# Fitting a nanobody to an aminomethyltransferase family protein

How does a binder cover oily side chains without stranding the charges beside them? That is the problem posed by this site on an aminomethyltransferase family protein from Pseudomonadota, where leucines lie among basic residues, aspartates and loop backbone. Burying the leucines is favorable, but polar groups that lose their water need new partners.

The target, possibly one domain of the full protein: MVARSQYRGTIKRRTVLAHTAQAHAGVEVFHSEDPNQPCGMVVNAAAAPEGGVDCLVQLKLGALDTGSVHVGSPHGPTLAFLPLPYPLPAQTP

The starting nanobody, 120 residues long: EVQLVESGGGLVQPGGSLRLSCTTSTSTVRIAYAGWYRQAPGKQRELVASILGRSLTYYADSMKGRFTISRDNARNTVFLEMNNLTTEDTAVYYCNADIVISGFDVEEYWGQGTQVTVSS

Predicted starting complex, target first:
């Protein structure tokens, strides 16, 4: 018999830079593989020199490796993630 | 259980190159974040390079232009290519990863380390 263990795993969140067609601060973002609930939120947004919007988005770390992330609804504009000029928090053993 | 296994360390001459690999014990896991850290004797462990999601990379200032982190998602492998090595790069190099275990929840793992020695 397998005993039910304690909850494992942690929701880690990271703020990343992204480009998209339209976004505003406070708008939720949605992952293609879990469309019924948000995975994060736009923290700040500004018009991009090349058109569209550059934004800072706080979202679940586990949402970044597969699928797509959409602004406002699961069918909204996608986020194109951009490099950040600062390190992610250092991790220790 | 997931384990991270580093390989590719060894002895190299100054100016040389090495490629480190970090492989998960199973091929079905998703890596949300990976980083290479190093620890020289008597020093604290320090971040060398990291990759967030599929392609968002970061490098410590002293590694810029010499080291490259990358990942092969099909093989669940993270690499660190190290070029133009100096004796100051001598350290144990550790792989660190946040592995997706349920939905978007992650669990953090560390490898046991691989020795890199730069000596003539």
């Amino acid at each position: 018999m397998v005993a039910r263990s304690q909850y494992r795993g942690t929701i880690k969140r990271r703020t990343v830079l992204a480009h998209t067609a339209q976004a505003h601060a406070g708008v939720e973002v949605f992952h293609s593989e879990d469309p019924n609930q948000p995975c994060g939120m736009v923290v700040n947004a500004a018009a991009a020199p090349e058109g569209g919007v550059d934004c800072l988005v706080q979202l679940k770390l586990g949402a970044l490796d597969t699928g797509s992330v959409h602004v406002g609804s699961p069918h909204g504009p996608t986020l194109a993630f951009l490099p950040l000029p600062y390190p992610l928090p250092a991790q220790t053993p | 259980e997931v384990q991270l296994v580093e390989s590719g360390g060894g002895l190299v001459q100054p100016g040389g190159s090495l490629r480190l690999s970090c492989t998960t014990s199973t091929s079905t896991v998703r890596i949300a974040y990976a980083g290479w850290y190093r620890q020289a004797p008597g020093k604290q462990r320090e971040l060398v390079a990291s990759i967030l999601g599929r392609s968002l990379t970061y490098y410590a200032d002293s590694m810029k232009g010499r080291f490259t982190i990358s990942r092969d998602n099909a093989r669940n492998t993270v690499f660190l290519e190290m070029n133009n090595l100096t004796t100051e790069d001598t350290a144990v190099y550790y792989c660190n990863a946040d592995i997706v275990i349920s939905g978007f929840d992650v669990e953090e793992y560390w490898g046991q380390g691989t020795q890199v020695t730069v000596s003539s």

All structures and binding outcomes here are computed rather than measured. Numbering runs sequentially along each chain and follows no antibody scheme. Each round makes replacements in the incumbent, the best binder so far, and the target's residues are labelled as such.

## Round 1: Y33F and V106F

Q: Y33 in CDR1 rests against target L61 and Q91. V106 in CDR3 lies against target K12 and shares a backbone hydrogen bond with target T10. What are Y33F and V106F likely to do to binding?

A: Likely diminish it greatly, with no reliable pose predicted. Either the missing hydroxyl at 33 or the bulky ring at 106 could be responsible. The starting design remains the incumbent.

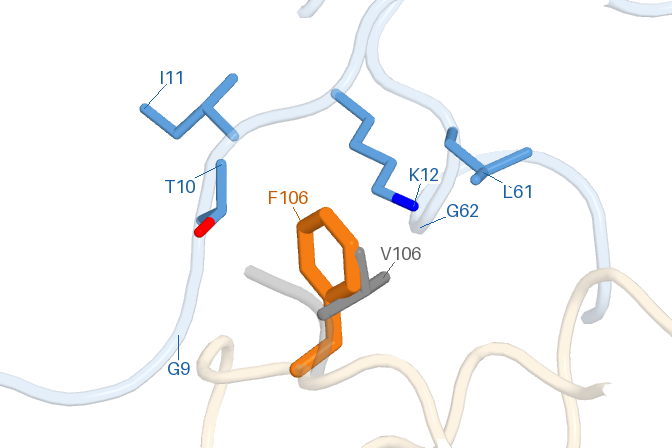
V106F laid onto the earlier design's pose near target T10 and K12, with the old side chain gray, the new one orange and target residues blue. These views use one predicted model apiece and draw its polar contacts as dashes; the discussion ignores those that don't recur across predictions.

## Round 2: G53R and L56I

Q: In CDR2, G53 grazes target L64 and D65, while L56 sits on target F81 and L82. Can I order G53R with L56I without worrying about losing binding?

A: No, predicted binding drops. R53 hydrogen-bonds to the backbone of target L64 and D65, but I56 keeps only target F81. The binder shifts, and its I101 leaves target R8 and G9. The new bonds may come at the expense of the wider fit.

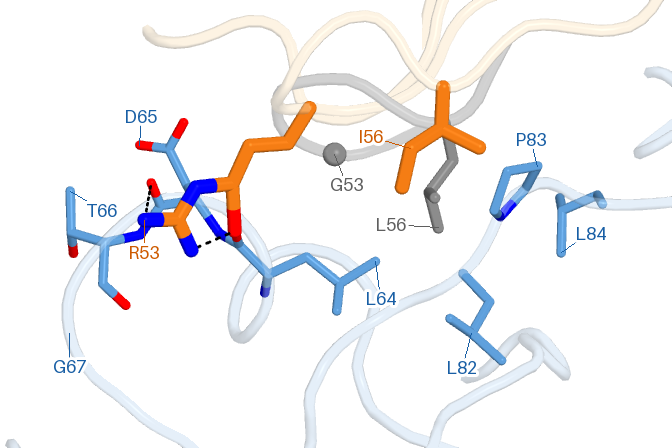
G53R and L56I near target L64, D65 and L82.

## Round 3: L52G and Y109F

Q: L52 in CDR2 nestles among target L61, L64 and L88, whereas Y109 in CDR3 has no lasting contact. How does pairing L52G with Y109F change affinity?

A: It probably lowers it sharply, and the modelled placement becomes uncertain. Glycine presumably leaves the target's leucines uncovered, though Y109F may contribute.

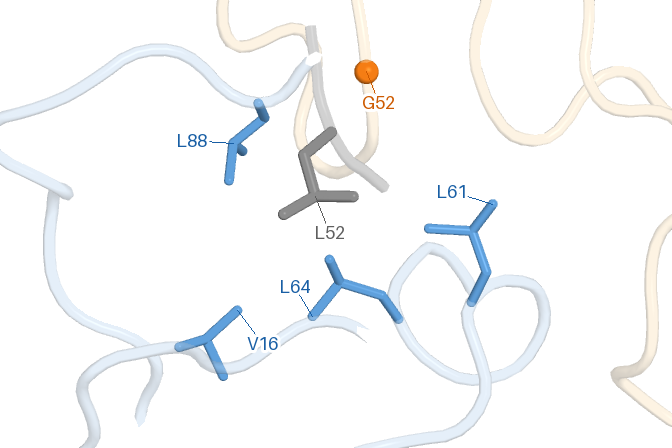
L52G near target L61, L64 and L88.

## Round 4: L52R

Q: Can you tell me how binding shifts, if at all, when L52R alone alters that same contact with the target's leucines?

A: It is predicted to shift far downward, with no convincing pose. A long, charged side chain seems a poor substitute for leucine on this oily patch.

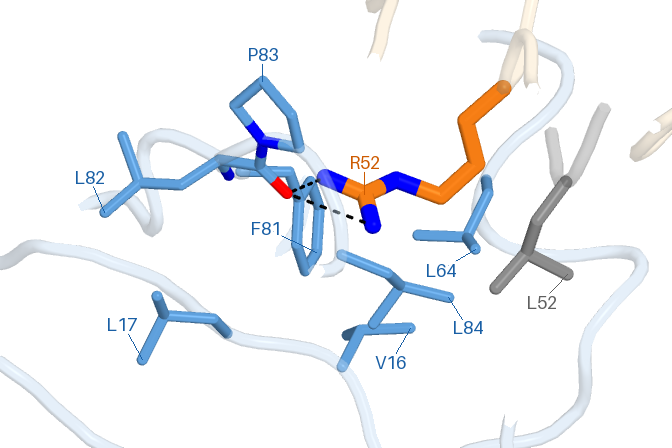
L52R near target V16, L64 and F81.

## Round 5: D98N and F104T

Q: In CDR3, D98 forms a salt bridge with target K12, hydrogen-bonds to target Q91 and touches target L61. F104 lies against target H31, D34, K60, G62 and A63. Do D98N and F104T weaken the interaction?

A: Yes, the predicted interaction weakens severely, and no dependable pose remains. Asparagine removes a charge and threonine gives up a broad aromatic surface. Either loss could suffice.

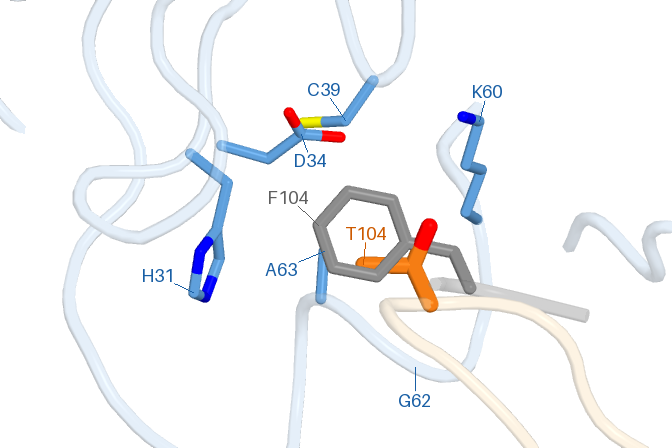
F104T near target H31, D34 and K60.

## Round 6: Y33L and L52H

Q: Y33 and L52 both touch target L61, with Y33 also reaching target Q91, and L52 target L64 and L88. How should Y33L with L52H rank against the incumbent?

A: Below it in predicted binding. L33 keeps only target L61. H52 meets target R14 and L64 and hydrogen-bonds to the backbone of target L61. That polar contact may not repay the packing lost here and at binder R54, L56 and I101.

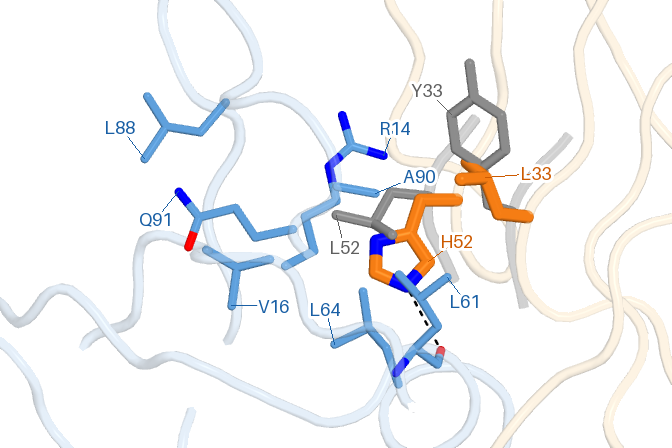
Y33L and L52H near target R14, L61 and L64.

## Round 7: Y58S

Q: Y58 in CDR2 leans on target P87. What is Y58S likely to do to binding?

A: Likely enhance it, so Y58S is carried forward. S58 has no persistent contact. Binder L52 leaves target L61 and L88 and now lies against target R14 and L64, while binder E108 loses its salt bridge to target K12. These losses do not explain the gain, though removing the ring may let the binder settle differently.

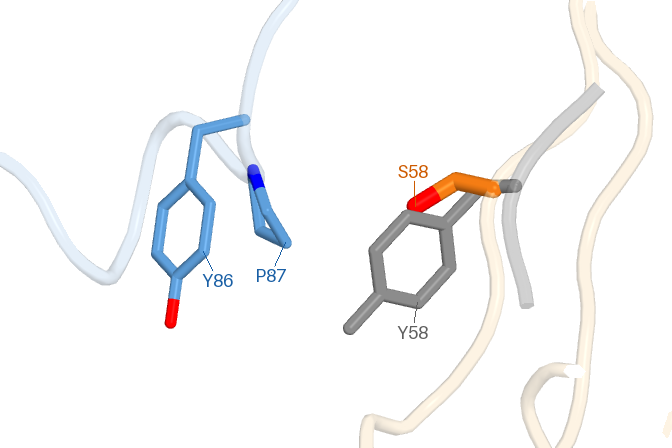
Y58S near target Y86 and P87.

## Round 8: R54S and V100T

Q: R54 in CDR2 lies along target D65 and T66 and hydrogen-bonds to the backbone of target D65 and G67. V100 in CDR3 brushes target G62 and D65. Can I order R54S with V100T without worrying about losing binding?

A: No, binding likely drops steeply. S54 makes no steady contact, and T100 remains peripheral. The pose moves, and binder R30 loses its hydrogen bond to the backbone of target G62. The missing arginine is the likelier cause.

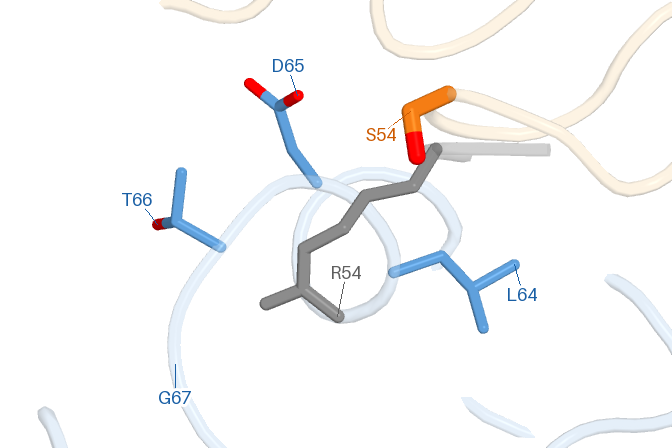
R54S near target D65, T66 and G67.

## Round 9: R54S

Q: How does R54S alone, at that same contact with target D65 through G67, change affinity?

A: It probably lowers it greatly. S54 only skims target L64 and D65, and new hydrogen bonds from binder Y33 and Y37 to the target's backbone do not compensate. This replacement is costly by itself, probably because serine is too short to reach the backbone groups that arginine holds.

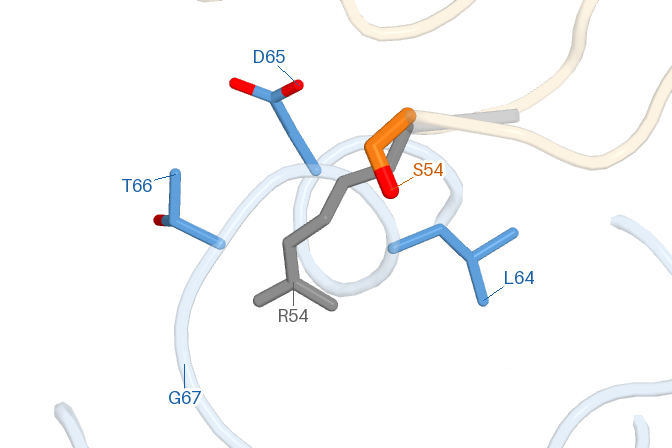
R54S near target L64, D65 and G67.

## Round 10: I31K and V100I

Q: I31 in CDR1 just reaches target D65, and V100 just reaches target G62 and D65. How does binding shift, if at all, with I31K and V100I?

A: The prediction shifts far downward. K31 forms no salt bridge with target D65, while I100 presses against target G62 and D65. The binder moves, and its R30 again loses the bond to target G62. Extra bulk may displace CDR1, but neither replacement is tested alone.

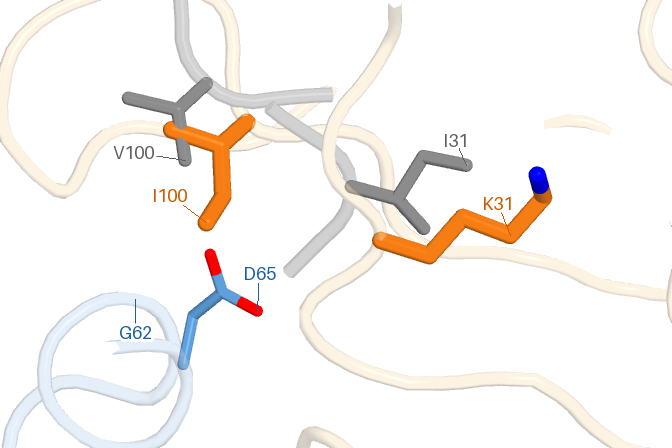
I31K and V100I near target G62 and D65.

## Round 11: R54K and V106T

Q: R54 bonds to the backbone of target D65 and G67, and V106 pairs with target T10 while touching target K12. Do R54K and V106T weaken the interaction?

A: Yes, the modelled interaction weakens. K54 keeps the bond to target G67 but not the one to target D65. T106 loses the pairing with target T10, which binder D105 also leaves. Lysine seems only a partial stand-in for arginine, and the loosened CDR3 may matter as much.

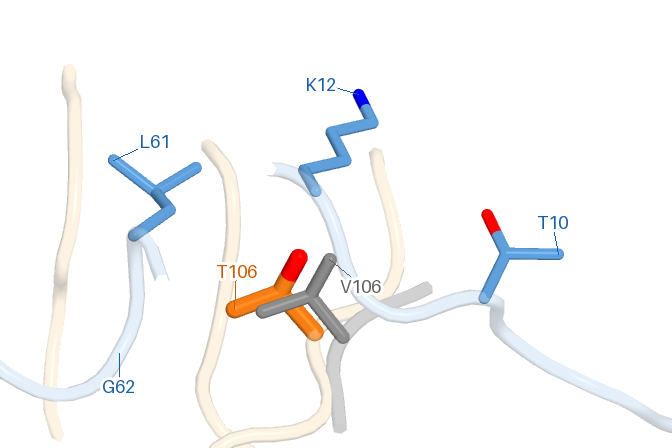
V106T near target T10 and K12.

## Round 12: Y33L

Q: In the incumbent, Y33 rests on target L61. How should Y33L alone rank against it?

A: Below it in computed binding. L33 still touches target L61, but binder L52 slips off target R14. A shorter, branched side chain may support this patch less well, although the contacts offer little explanation.

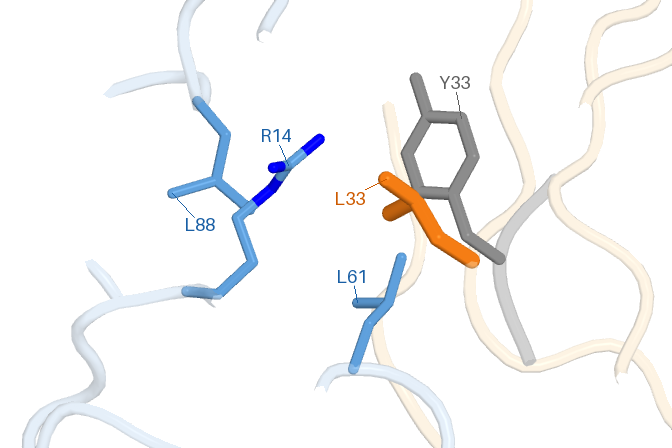
Y33L near target R14, L61 and L88.

## Round 13: Y33K

Q: What is Y33K likely to do to binding at that same contact with target L61?

A: Likely little or nothing, so the incumbent stays. K33 maintains the contact despite bringing a positive charge near target R14, and binder L52 regains target L61. Lysine's long hydrocarbon stem can plausibly do the ring's packing job.

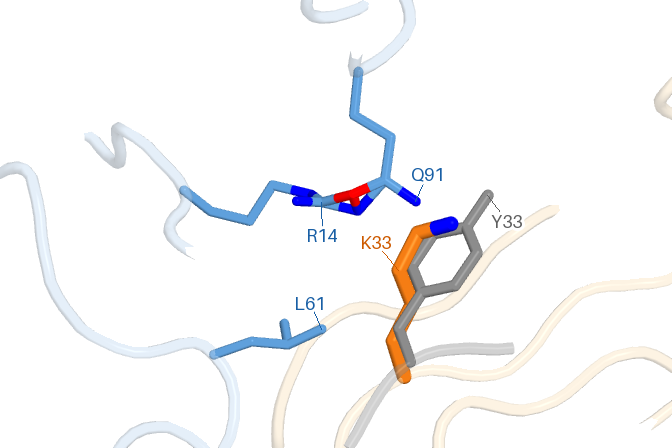
Y33K near target R14, L61 and Q91.

## Round 14: G53S

Q: G53 makes only glancing contact with target L64 and D65. Can I order G53S without worrying about losing binding?

A: No, binding is expected to drop heavily. S53 touches both residues and hydrogen-bonds to target D65. However, binder L52 leaves target L64, binder R54 trades its backbone bond from target D65 to L64, and binder R30 releases target G62. Together with round 2, this suggests that a side chain here disturbs its neighbors' fit.

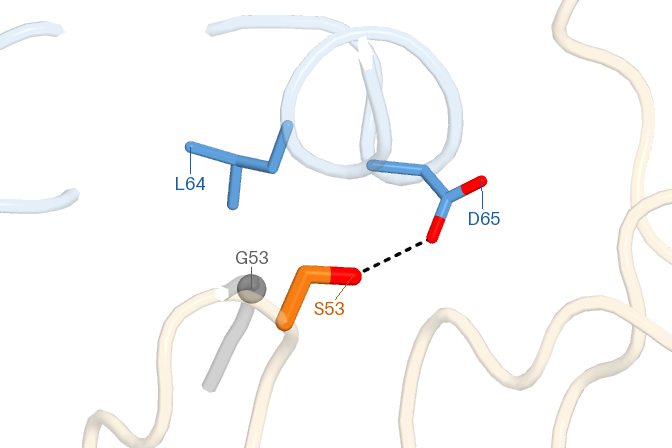
G53S near target L64 and D65.

## Round 15: L52T and E107K

Q: L52 sits against target R14 and L64, while E107 in CDR3 has no regular partner. How does combining L52T with E107K change affinity?

A: It probably lowers it drastically, and no trustworthy pose emerges. Threonine may be too small and polar to cover target L64, and the charge reversal could be unwelcome near the target's basic residues.

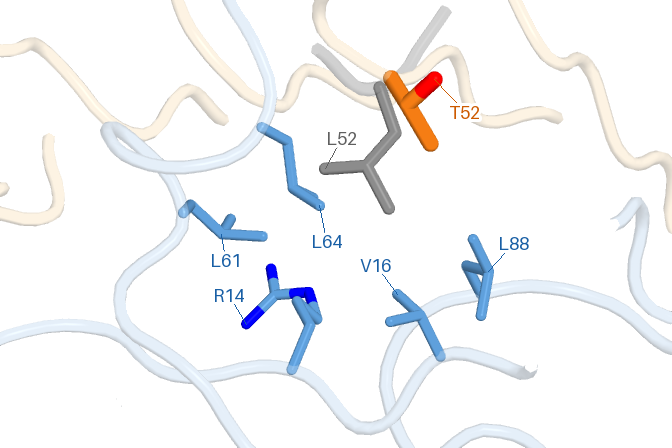
L52T near target R14, L61 and L64.

## Round 16: S55D and D105G

Q: S55 in CDR2 makes no sustained contact, and D105 in CDR3 lies against target G9 and T10. Can you tell me how binding shifts, if at all, with S55D and D105G?

A: It shifts far downward in the prediction, leaving the pose unresolved. Glycine may slacken CDR3 where it meets the target's backbone, or D55 may repel target D65. This round cannot separate the two.

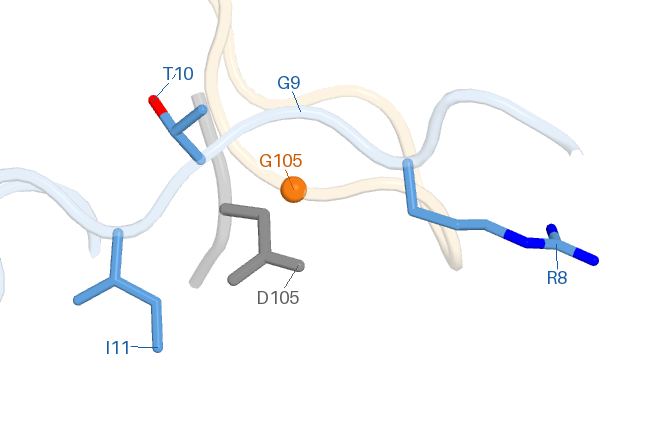
D105G laid onto the earlier design's pose near target R8, G9 and T10.

## Round 17: L52I and R54L

Q: L52 touches target R14 and L64, and R54 holds the backbone of target D65 and G67. Do L52I and R54L weaken the interaction?

A: Yes, very much so in the prediction, which finds no secure placement. Leucine's side chain cannot donate arginine's hydrogen bonds, which may be explanation enough. Isoleucine's different branching could add to the cost.

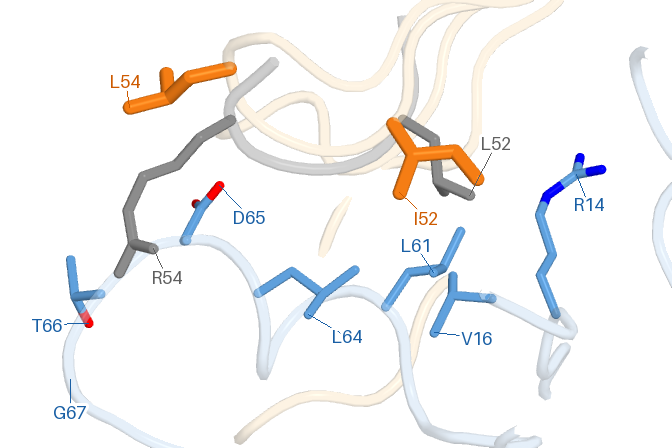
L52I and R54L near target L64, D65 and G67.

## Round 18: D98P

Q: In the incumbent, D98 forms salt bridges with target K12 and R14 and touches target L61. How should D98P rank against it?

A: Far below it in predicted binding, with no credible pose. Proline removes the negative charge that meets these basic residues, and it may also distort the base of CDR3.

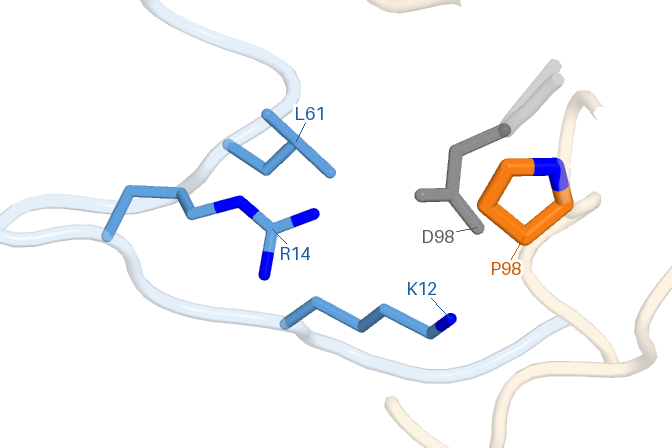
D98P laid onto the earlier design's pose near target K12, R14 and L61.

## Round 19: Y33R and I99V

Q: Y33 lies on target L61, while I99 in CDR3 has no consistent contact. What are Y33R and I99V likely to do to binding?

A: Likely enhance it, and both are carried forward. R33 stays on target L61 despite the nearby positive charge of target R14. V99 makes no steady contact, and binder E108 recovers its salt bridge to target K12. That bridge may help, but it also returns in rounds 11 and 14, so the gain is not fully explained and cannot be assigned to either replacement.

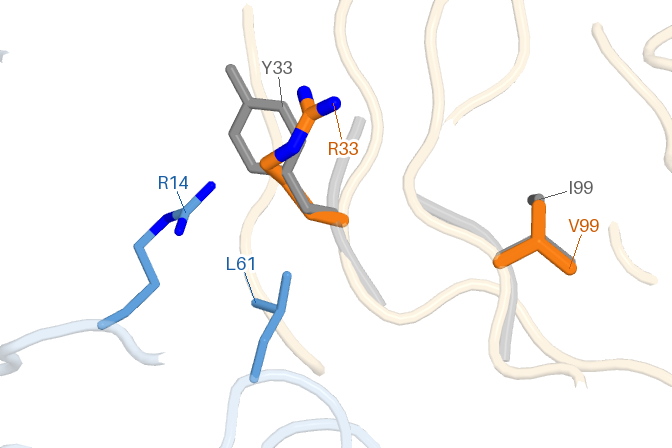
Y33R and I99V, with target R14 and L61 drawn.

## What this target wants

The best design carries Y33R, Y58S and I99V. It has a confidently modelled interface and is predicted to bind far better than the start.

Its sequence: EVQLVESGGGLVQPGGSLRLSCTTSTSTVRIARAGWYRQAPGKQRELVASILGRSLTSYADSMKGRFTISRDNARNTVFLEMNNLTTEDTAVYYCNADVVISGFDVEEYWGQGTQVTVSS

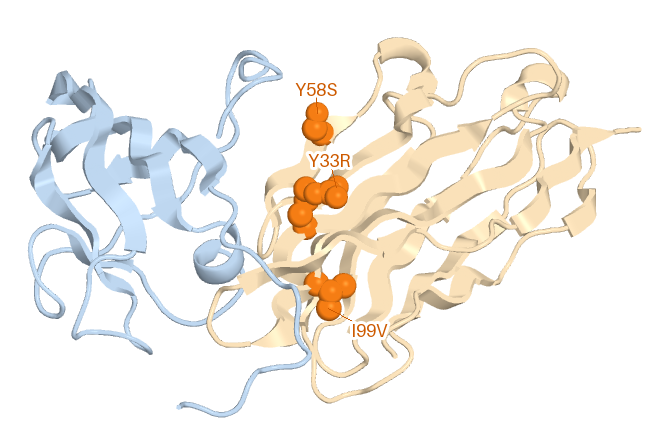
The whole final complex, with the target pale blue, the binder pale orange and the side chains that differ from the start as orange spheres.

In CDR2, the predictions favor leucine at 52 against target L64, glycine at 53, and arginine at 54 to hydrogen-bond with the backbone of target D65 and G67. L56 covers target F81, L82 and P83, and serine is preferred to tyrosine at 58.

In CDR1, R30 bridges to target D65 and bonds to the backbone of target G62, while A32 and R33 cover target L61. Position 33 appears to suit a long side chain with a polar end better than it suits leucine.

In CDR3, the predictions favor negative charge facing the target's basic residues, with D98 meeting target K12 and R14, and E108 meeting target K12. I101, D105 and V106 follow the target's loop from R8 to K12, and F104 spreads its ring across target H31, K60 and their neighbors. The evidence for keeping 104 through 106 comes only from paired replacements.

The predictions argue against charge at 52, a side chain at 53, a short residue at 54 and proline at 98. They also caution against gaining a local contact at the expense of the existing fit, since several variants add hydrogen bonds and still fare worse.